Reshaping an antibody against a DUF806 family protein

The target was a DUF806 family protein, or possibly one domain of it: MIELPVISVRKLIVAANFDWVDQGNIVTSVLPADIDESVTSILLRDASSEGLAMHGDNMPHALAARVEVQIFFKKDLDVNPLGCKLLAMNMLSQNGWLVDTDRPLSADPDTGQFTATFYVKKKIIY

The starting binder was an antibody Fv, with heavy and light chains each numbered sequentially: VH: EVQLVESGGGLVQPGGSLRLSCAASGFTFSWSSIHWVRQAPGKGLEWVAEFNLIIGKTYYADSVKGRFTISADTSKNTAYLQMNSLRAEDTAVYYCARTHYNFGGPPHSSGFDYWGQGTLVTVSS VL: DIQMTQSPSSLSASVGDRVTITCRASQSISNWLAWYQQKPGKAPKLLIYSASSLQSGVPSRFSGSRSGTDFTLTISSLQPEDFATYYCQQYVKTPWTFGQGTKVEIK

In silico complex, binder last:
């Protein structure tokens, strides 16, 4: 069975053992409105285009997998958010998940909470 | 060429204070972690503290937490270890060492790839 | 804390011998283990990182391997300059713990 792209990316982030996020806060299904602002969280969402890719001349199937990575930094910030984002992007790139789109850091004007968002992609043959 | 040069060691009485420096050159200081590792005479290596300059965070061994403070001045490419409330068991050669981000793995995947020469701290009455 | 248990604590070997030093982690550390060589009066020197990757400038007679939580440093043909103490170190989480060291003496 083909592993879901969000699960593959989550496994890599967990294995990286970043000391600025607990593995229990690396999630794939929590809506942003329910994010606990007292901890840093990483939310992974499928951002793939449509499903299966077919090769014209033979049977290999491919998925153009794309994953949205969002880092919600805790309100009492004790890390450099740009440094954390760059570490995550570089780790995924070195593990075959190329950065597709990178967005500037965002800060909520009311709360000051930083959010980092970027997209990674990989072609998966199955 | 990557270089790390420690200074500031010496003889100090129990309860005293001492500040060590680690002057760095030949690499991008802010893309590294600087560590202090100590070695008591005839003993093994003990990690003491880290300043992860990439994420701006400090870490300490339990044996020194609350007594030692690691800091850095990026304009001088220098890390510091402020040692307070010194005890006889703090007697050691103190090394600074770096980790550099190695692609394809977590932070610190390079191991401690460069070390200074060490500076001796002696805590004795 | 992750404990690193090295064995043996010392060994004697002849020039040309194959030497093996082992290190066991108290829990999974994946591949995040380094090996260091330290000669008397000198700072440690990195030999192997990521369990099996040879640091630049280190002779190819040094190699590292992993089986689960057991890690091995091998010197395929011991040379006179390899007389030293060797340390393993995990770098998966703080505190960054070292093994107690293995002293290698030339017969």

The site combined a largely greasy helical face, around Gly83, Cys84 and Leu87, with loops carrying Asn17, Asp19, Trp20, Asp78 and Asn80. The heavy chain's CDR-H2 and CDR-H3 loops made most of the contacts, while light Val92 reached target Asn17. All structures and outcomes here were model predictions, untested by experiment. Below, residues marked heavy or light belong to the antibody, and their contact partners to the target.

We began with heavy I54L and I55D. Heavy Ile54 had rested on Gly83 and Leu87; heavy Ile55 had touched Trp20, Cys84 and Leu87 and formed a backbone hydrogen bond with Asn80. Applied to this binder, the pair was predicted to be detrimental. No reliable pose emerged, perhaps because aspartate brought charge into a greasy patch.

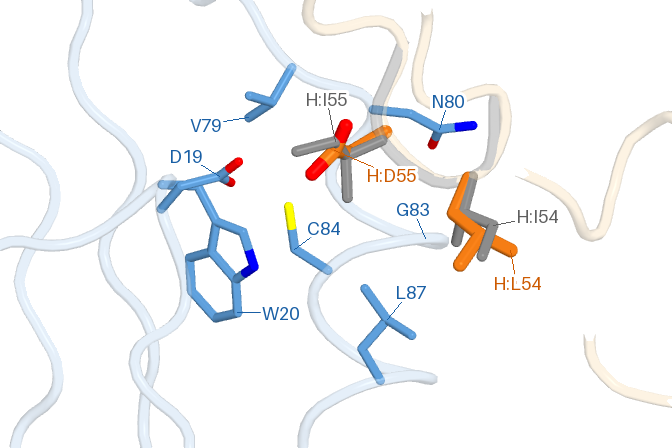
Heavy I54L and I55D overlaid near target Trp20 and Leu87, with old side chains gray, new ones orange and target residues blue. These views use one predicted model apiece and draw its polar contacts as dashes; some don't hold up in repeat predictions, and the text doesn't count them.

Next came heavy G56Y and K57Y. The glycine had no steady contact, and the lysine formed a salt bridge with Asp78. The predicted outcome was a loss of affinity. The model could not settle on a complex, and removing the charge pair may have contributed.

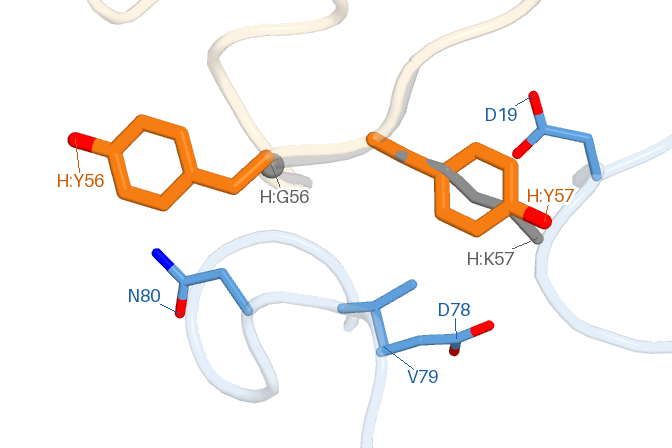
Heavy G56Y and K57Y overlaid near target Asp78 and Val79.

Design three combined heavy I55D and G56Y, changing the isoleucine on Trp20 and its noncontacting neighbour. Predicted binding went down. Placement was uncertain, and burying an acid again seemed a plausible cost.

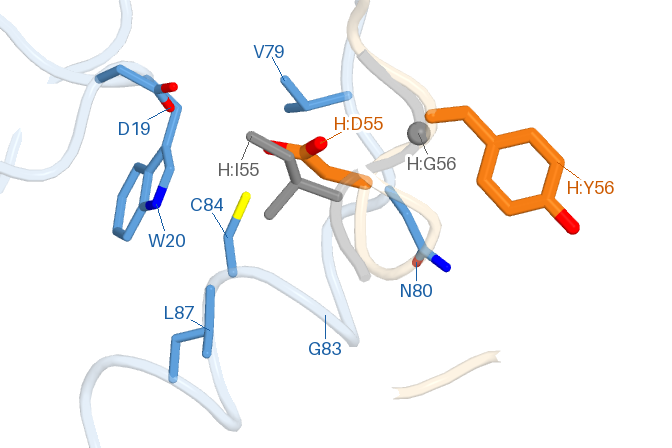
Heavy I55D and G56Y overlaid near target Trp20 and Asn80.

Heavy I54V and I55F then replaced both isoleucines on Leu87. Computed binding was down against the current lead, still the starting antibody. There was no dependable pose. Both newcomers were hydrophobic, suggesting that shape mattered too.

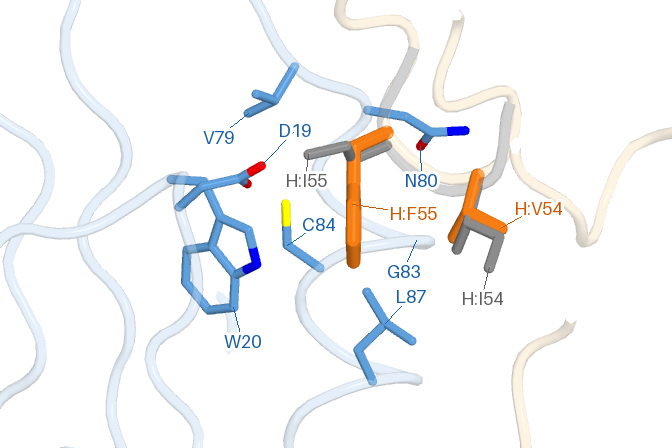
Heavy I54V and I55F overlaid near target Cys84 and Leu87.

In CDR-H3, heavy F103L and P106S replaced residues that only brushed Gln94 and Ala16, respectively. The binder bearing them was predicted to underperform the current lead. Its position was unresolved, and such faint original contacts did not explain why.

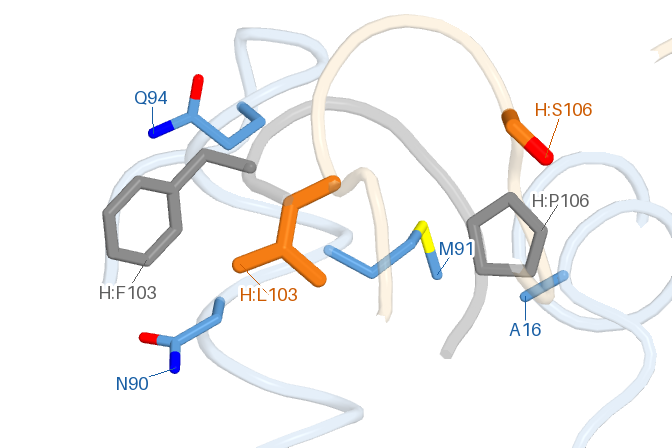
Heavy F103L and P106S near target Ala16 and Gln94.

Heavy G56A and K57Y revisited the noncontacting glycine and the lysine paired with Asp78. The model judged them harmful to binding and offered no firm pose. With a small residue at 56 faring poorly too, suspicion fell on the lost lysine, though it was never replaced alone.

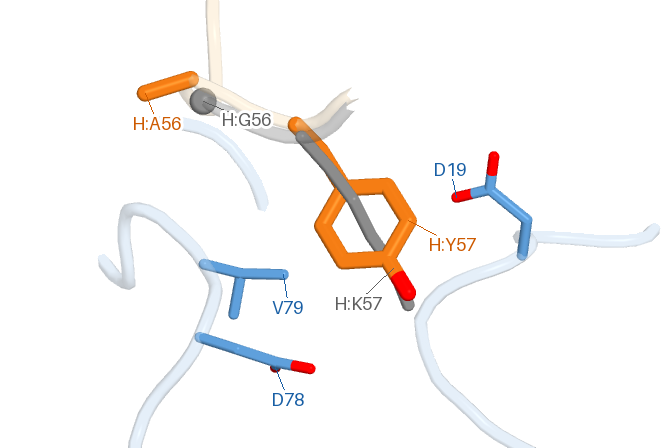
Heavy G56A and K57Y overlaid near target Asp78.

Design seven carried heavy I55Y and Y59A. The isoleucine had nestled against Trp20 and Cys84, and the tyrosine had leaned on Asp19 and hydrogen-bonded to it. The prediction was reduced affinity, with no trustworthy complex. A ring at 55 may have crowded the patch, while alanine could not bond to the aspartate's side chain as tyrosine could.

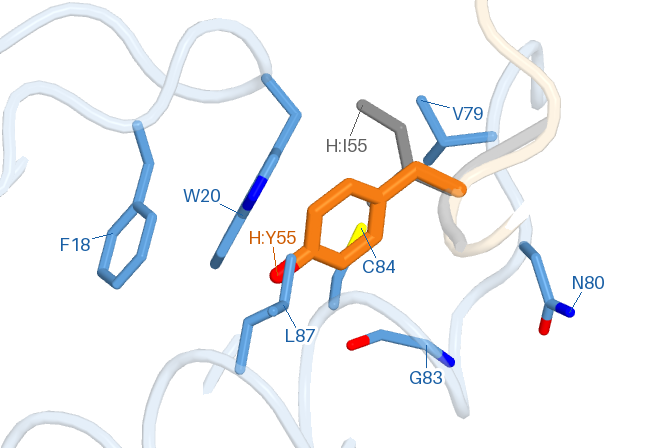
Heavy I55Y overlaid near target Trp20 and Cys84.

Heavy Y59K and H108S changed that same tyrosine on Asp19 and a histidine without steady contacts. Predicted binding went up, and this design became the current lead. Heavy Lys59 formed a salt bridge with Asp19, heavy Ser108 remained uninvolved, and light Trp32 gained a hydrogen bond to the Ala15 backbone. Charge pairing was the likeliest reason, although the replacements were not separated.

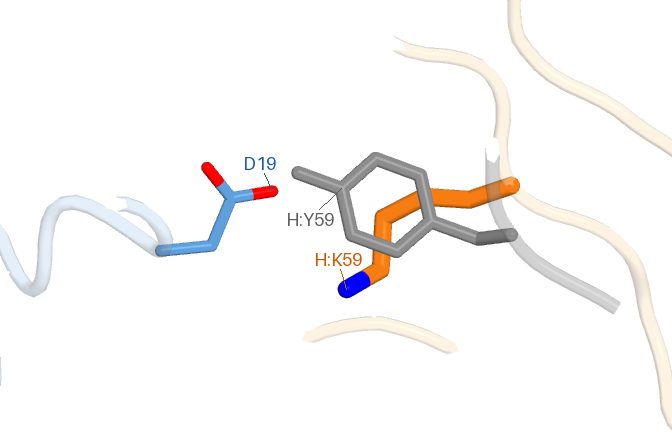
Heavy Y59K beside target Asp19.

On that background, heavy K59F and Y101F replaced the lysine bridging to Asp19 and a tyrosine lying against Leu87. Modelled binding was far below the current lead's. No convincing pose remained. Phenylalanine could not pair with an acid, and the missing hydroxyl at 101 may also have mattered.

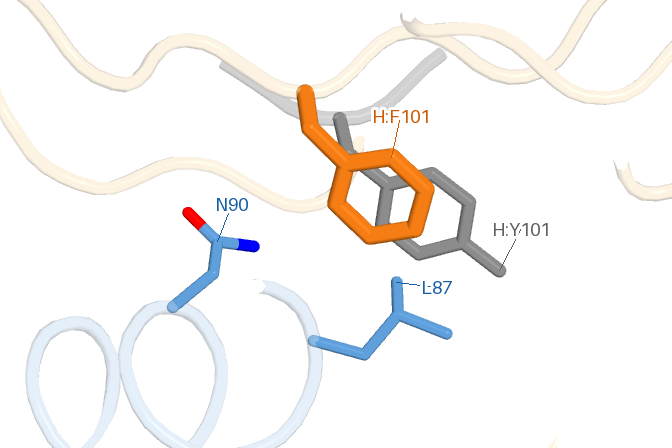
Heavy Y101F near target Leu87 and Asn90.

Heavy W31F and K57H followed. The tryptophan had no steady partner, while the lysine by now hydrogen-bonded to the Asp19 backbone. This binder was predicted to underperform the current lead badly, and could not be placed with confidence. Histidine, shorter and mostly uncharged, may have been a poor stand-in beside the acidic loops.

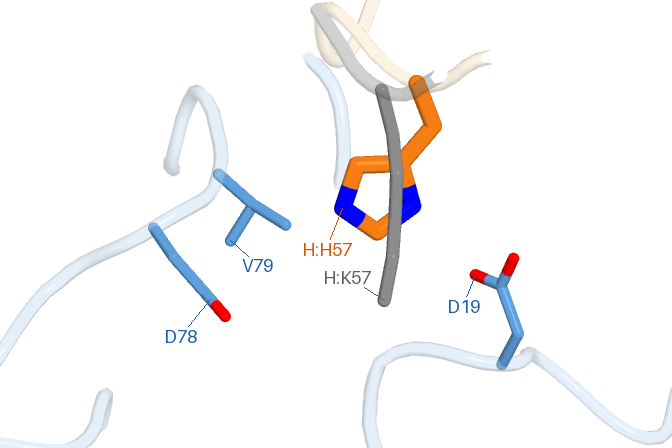
Heavy K57H near target Asp19 and Asp78.

Heavy I54V and P106W altered the isoleucine on Gly83 and Leu87 and a proline now grazing Gln94. Together they were predicted to be strongly detrimental. The pose was indeterminate; valine may have underfilled the contact, or tryptophan crowded CDR-H3.

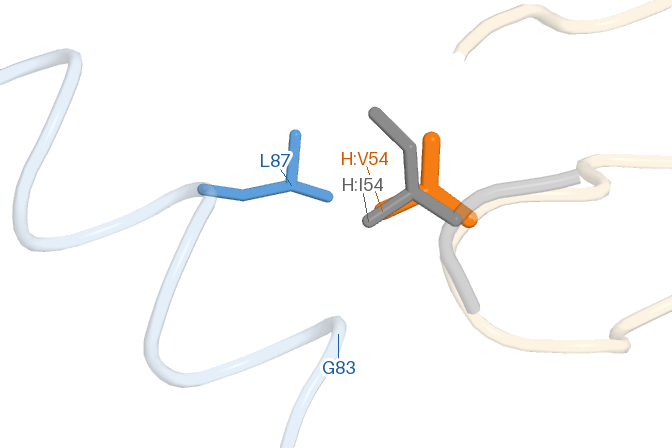
Heavy I54V near target Gly83 and Leu87.

Design twelve paired heavy I54Y, at that same helical contact, with N102H, where asparagine had skimmed Asn90. The computed outcome was a large loss of affinity. No clear arrangement emerged, possibly because tyrosine was too bulky to lie so close to the helix.

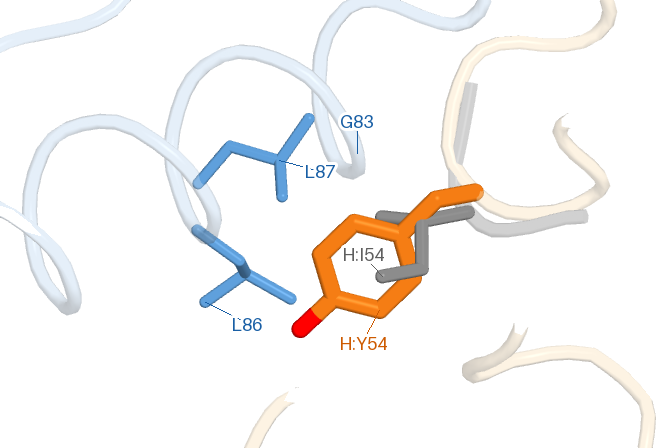
Heavy I54Y near target Gly83, Leu86 and Leu87.

Then came heavy I55S and F103Y. In the current lead, the isoleucine covered Val79, Gly83 and Cys84 and kept its backbone bond to Asn80, while the phenylalanine rested on Leu86 and Asn90. Expected binding fell steeply, leaving no credible pose. Serine probably gave up hydrophobic packing, and both replacements added hydroxyls near greasy surface.

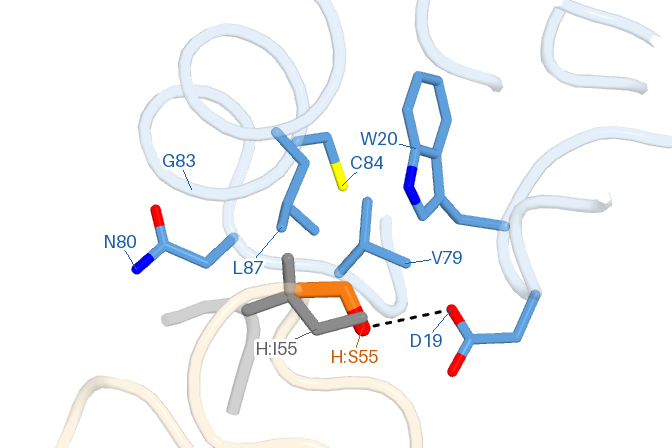
Heavy I55S near target Val79, Gly83 and Cys84.

Heavy G56D and P106N replaced the noncontacting glycine and the proline at the edge of Gln94. Predicted binding was far above the current lead's, so both were carried forward. Heavy Asp56 only brushed Asn80, and heavy Asn106 only brushed Ala15, but the pose shifted. Heavy Trp31 settled onto Leu87 and Asn90, and heavy Ile55 regained Trp20, while heavy Phe103 left Leu86 and heavy Pro107 left Gln94. The benefit seemed to come from reseating the antibody, and could not be assigned to either replacement.

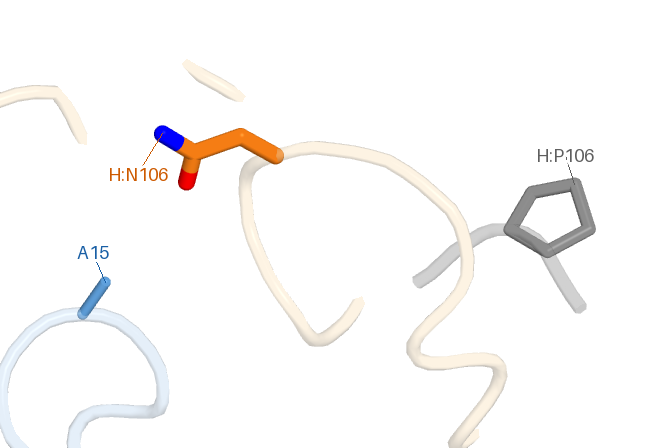
Heavy P106N near target Ala15, with the old binder laid onto the new pose.

Heavy I55R and Y101K changed the isoleucine spanning Trp20, Val79, Gly83 and Cys84 and the tyrosine on Leu87. The binder bearing them was predicted to fall far short of the current lead. The model found no secure placement, plausibly because both put charge against nonpolar surface.

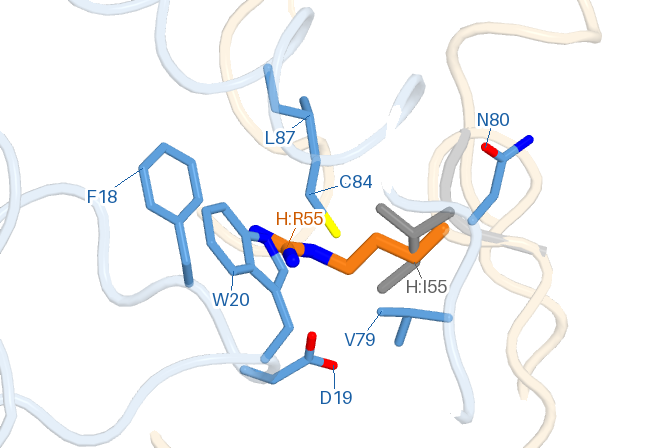
Heavy I55R overlaid near target Trp20, Val79 and Cys84.

Heavy N106G and light W96Y replaced the asparagine grazing Ala15 and a tryptophan with no steady contact. They were predicted to be highly beneficial, making this the current lead. Heavy Gly106 lightly touched Asn95, light Tyr96 had no steady partner, and heavy Phe103 lost a backbone hydrogen bond to Gln94. These contacts did not explain the gain, though glycine may have let CDR-H3 settle more comfortably.

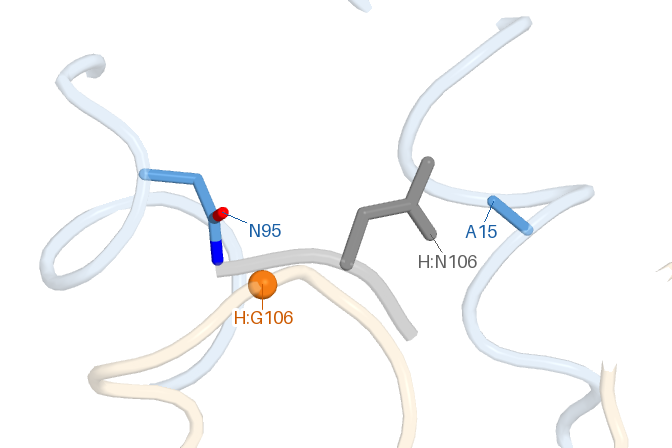
Heavy N106G near target Ala15 and Asn95.

Heavy I54W and I55V returned to the isoleucines, one on Gly83 and Leu87, the other across the Trp20 patch. The predicted result was a large drop in affinity, without a reliable pose. Tryptophan may have been too big and valine too short.

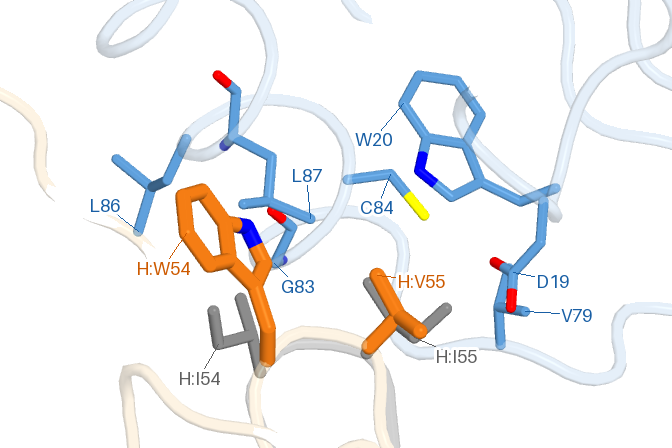
Heavy I54W and I55V overlaid near target Trp20, Gly83 and Leu87.

The best design overall was therefore the sixteenth, carrying heavy G56D, Y59K, P106G and H108S with light W96Y. It was predicted to bind far better than the start, with a confidently modelled interface: VH: EVQLVESGGGLVQPGGSLRLSCAASGFTFSWSSIHWVRQAPGKGLEWVAEFNLIIDKTKYADSVKGRFTISADTSKNTAYLQMNSLRAEDTAVYYCARTHYNFGGGPSSSGFDYWGQGTLVTVSS VL: DIQMTQSPSSLSASVGDRVTITCRASQSISNWLAWYQQKPGKAPKLLIYSASSLQSGVPSRFSGSRSGTDFTLTISSLQPEDFATYYCQQYVKTPYTFGQGTKVEIK

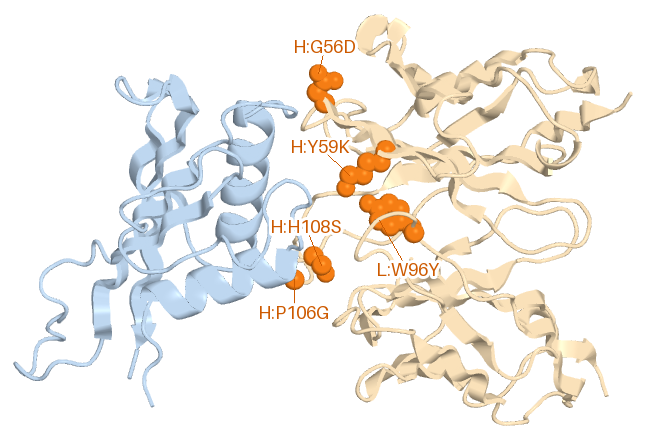
The final complex, with the target pale blue, the binder pale orange and side chains differing from the start as orange spheres.

So what did this target want? The predictions favored a closely fitted hydrophobic centre, with heavy Ile54 on Gly83 and Leu87, and heavy Ile55 on Trp20, Val79, Gly83 and Cys84, its backbone bonded to Asn80. Aromatic heavy Trp31, Tyr101 and Phe103 surrounded Leu87, and heavy Pro107 lay against Leu12, Ala15, Met91 and Asn95. Light Trp32 and Val92 added hydrogen bonds to Ala15 and Asn17.

By the acidic loops, the predictions favored lysines: heavy Lys59 paired with Asp19, and heavy Lys57 finished against Val79. Heavy Glu50 remained near the like-charged Asp19, a possible liability that went unexplored. The best design also had aspartate at heavy 56 and glycine at heavy 106, whose value seemed indirect.

The predictions argued against resizing either isoleucine, putting charged or polar groups in the greasy centre, and giving up either lysine. Because replacements always came in pairs, these preferences remained inferences for any single position.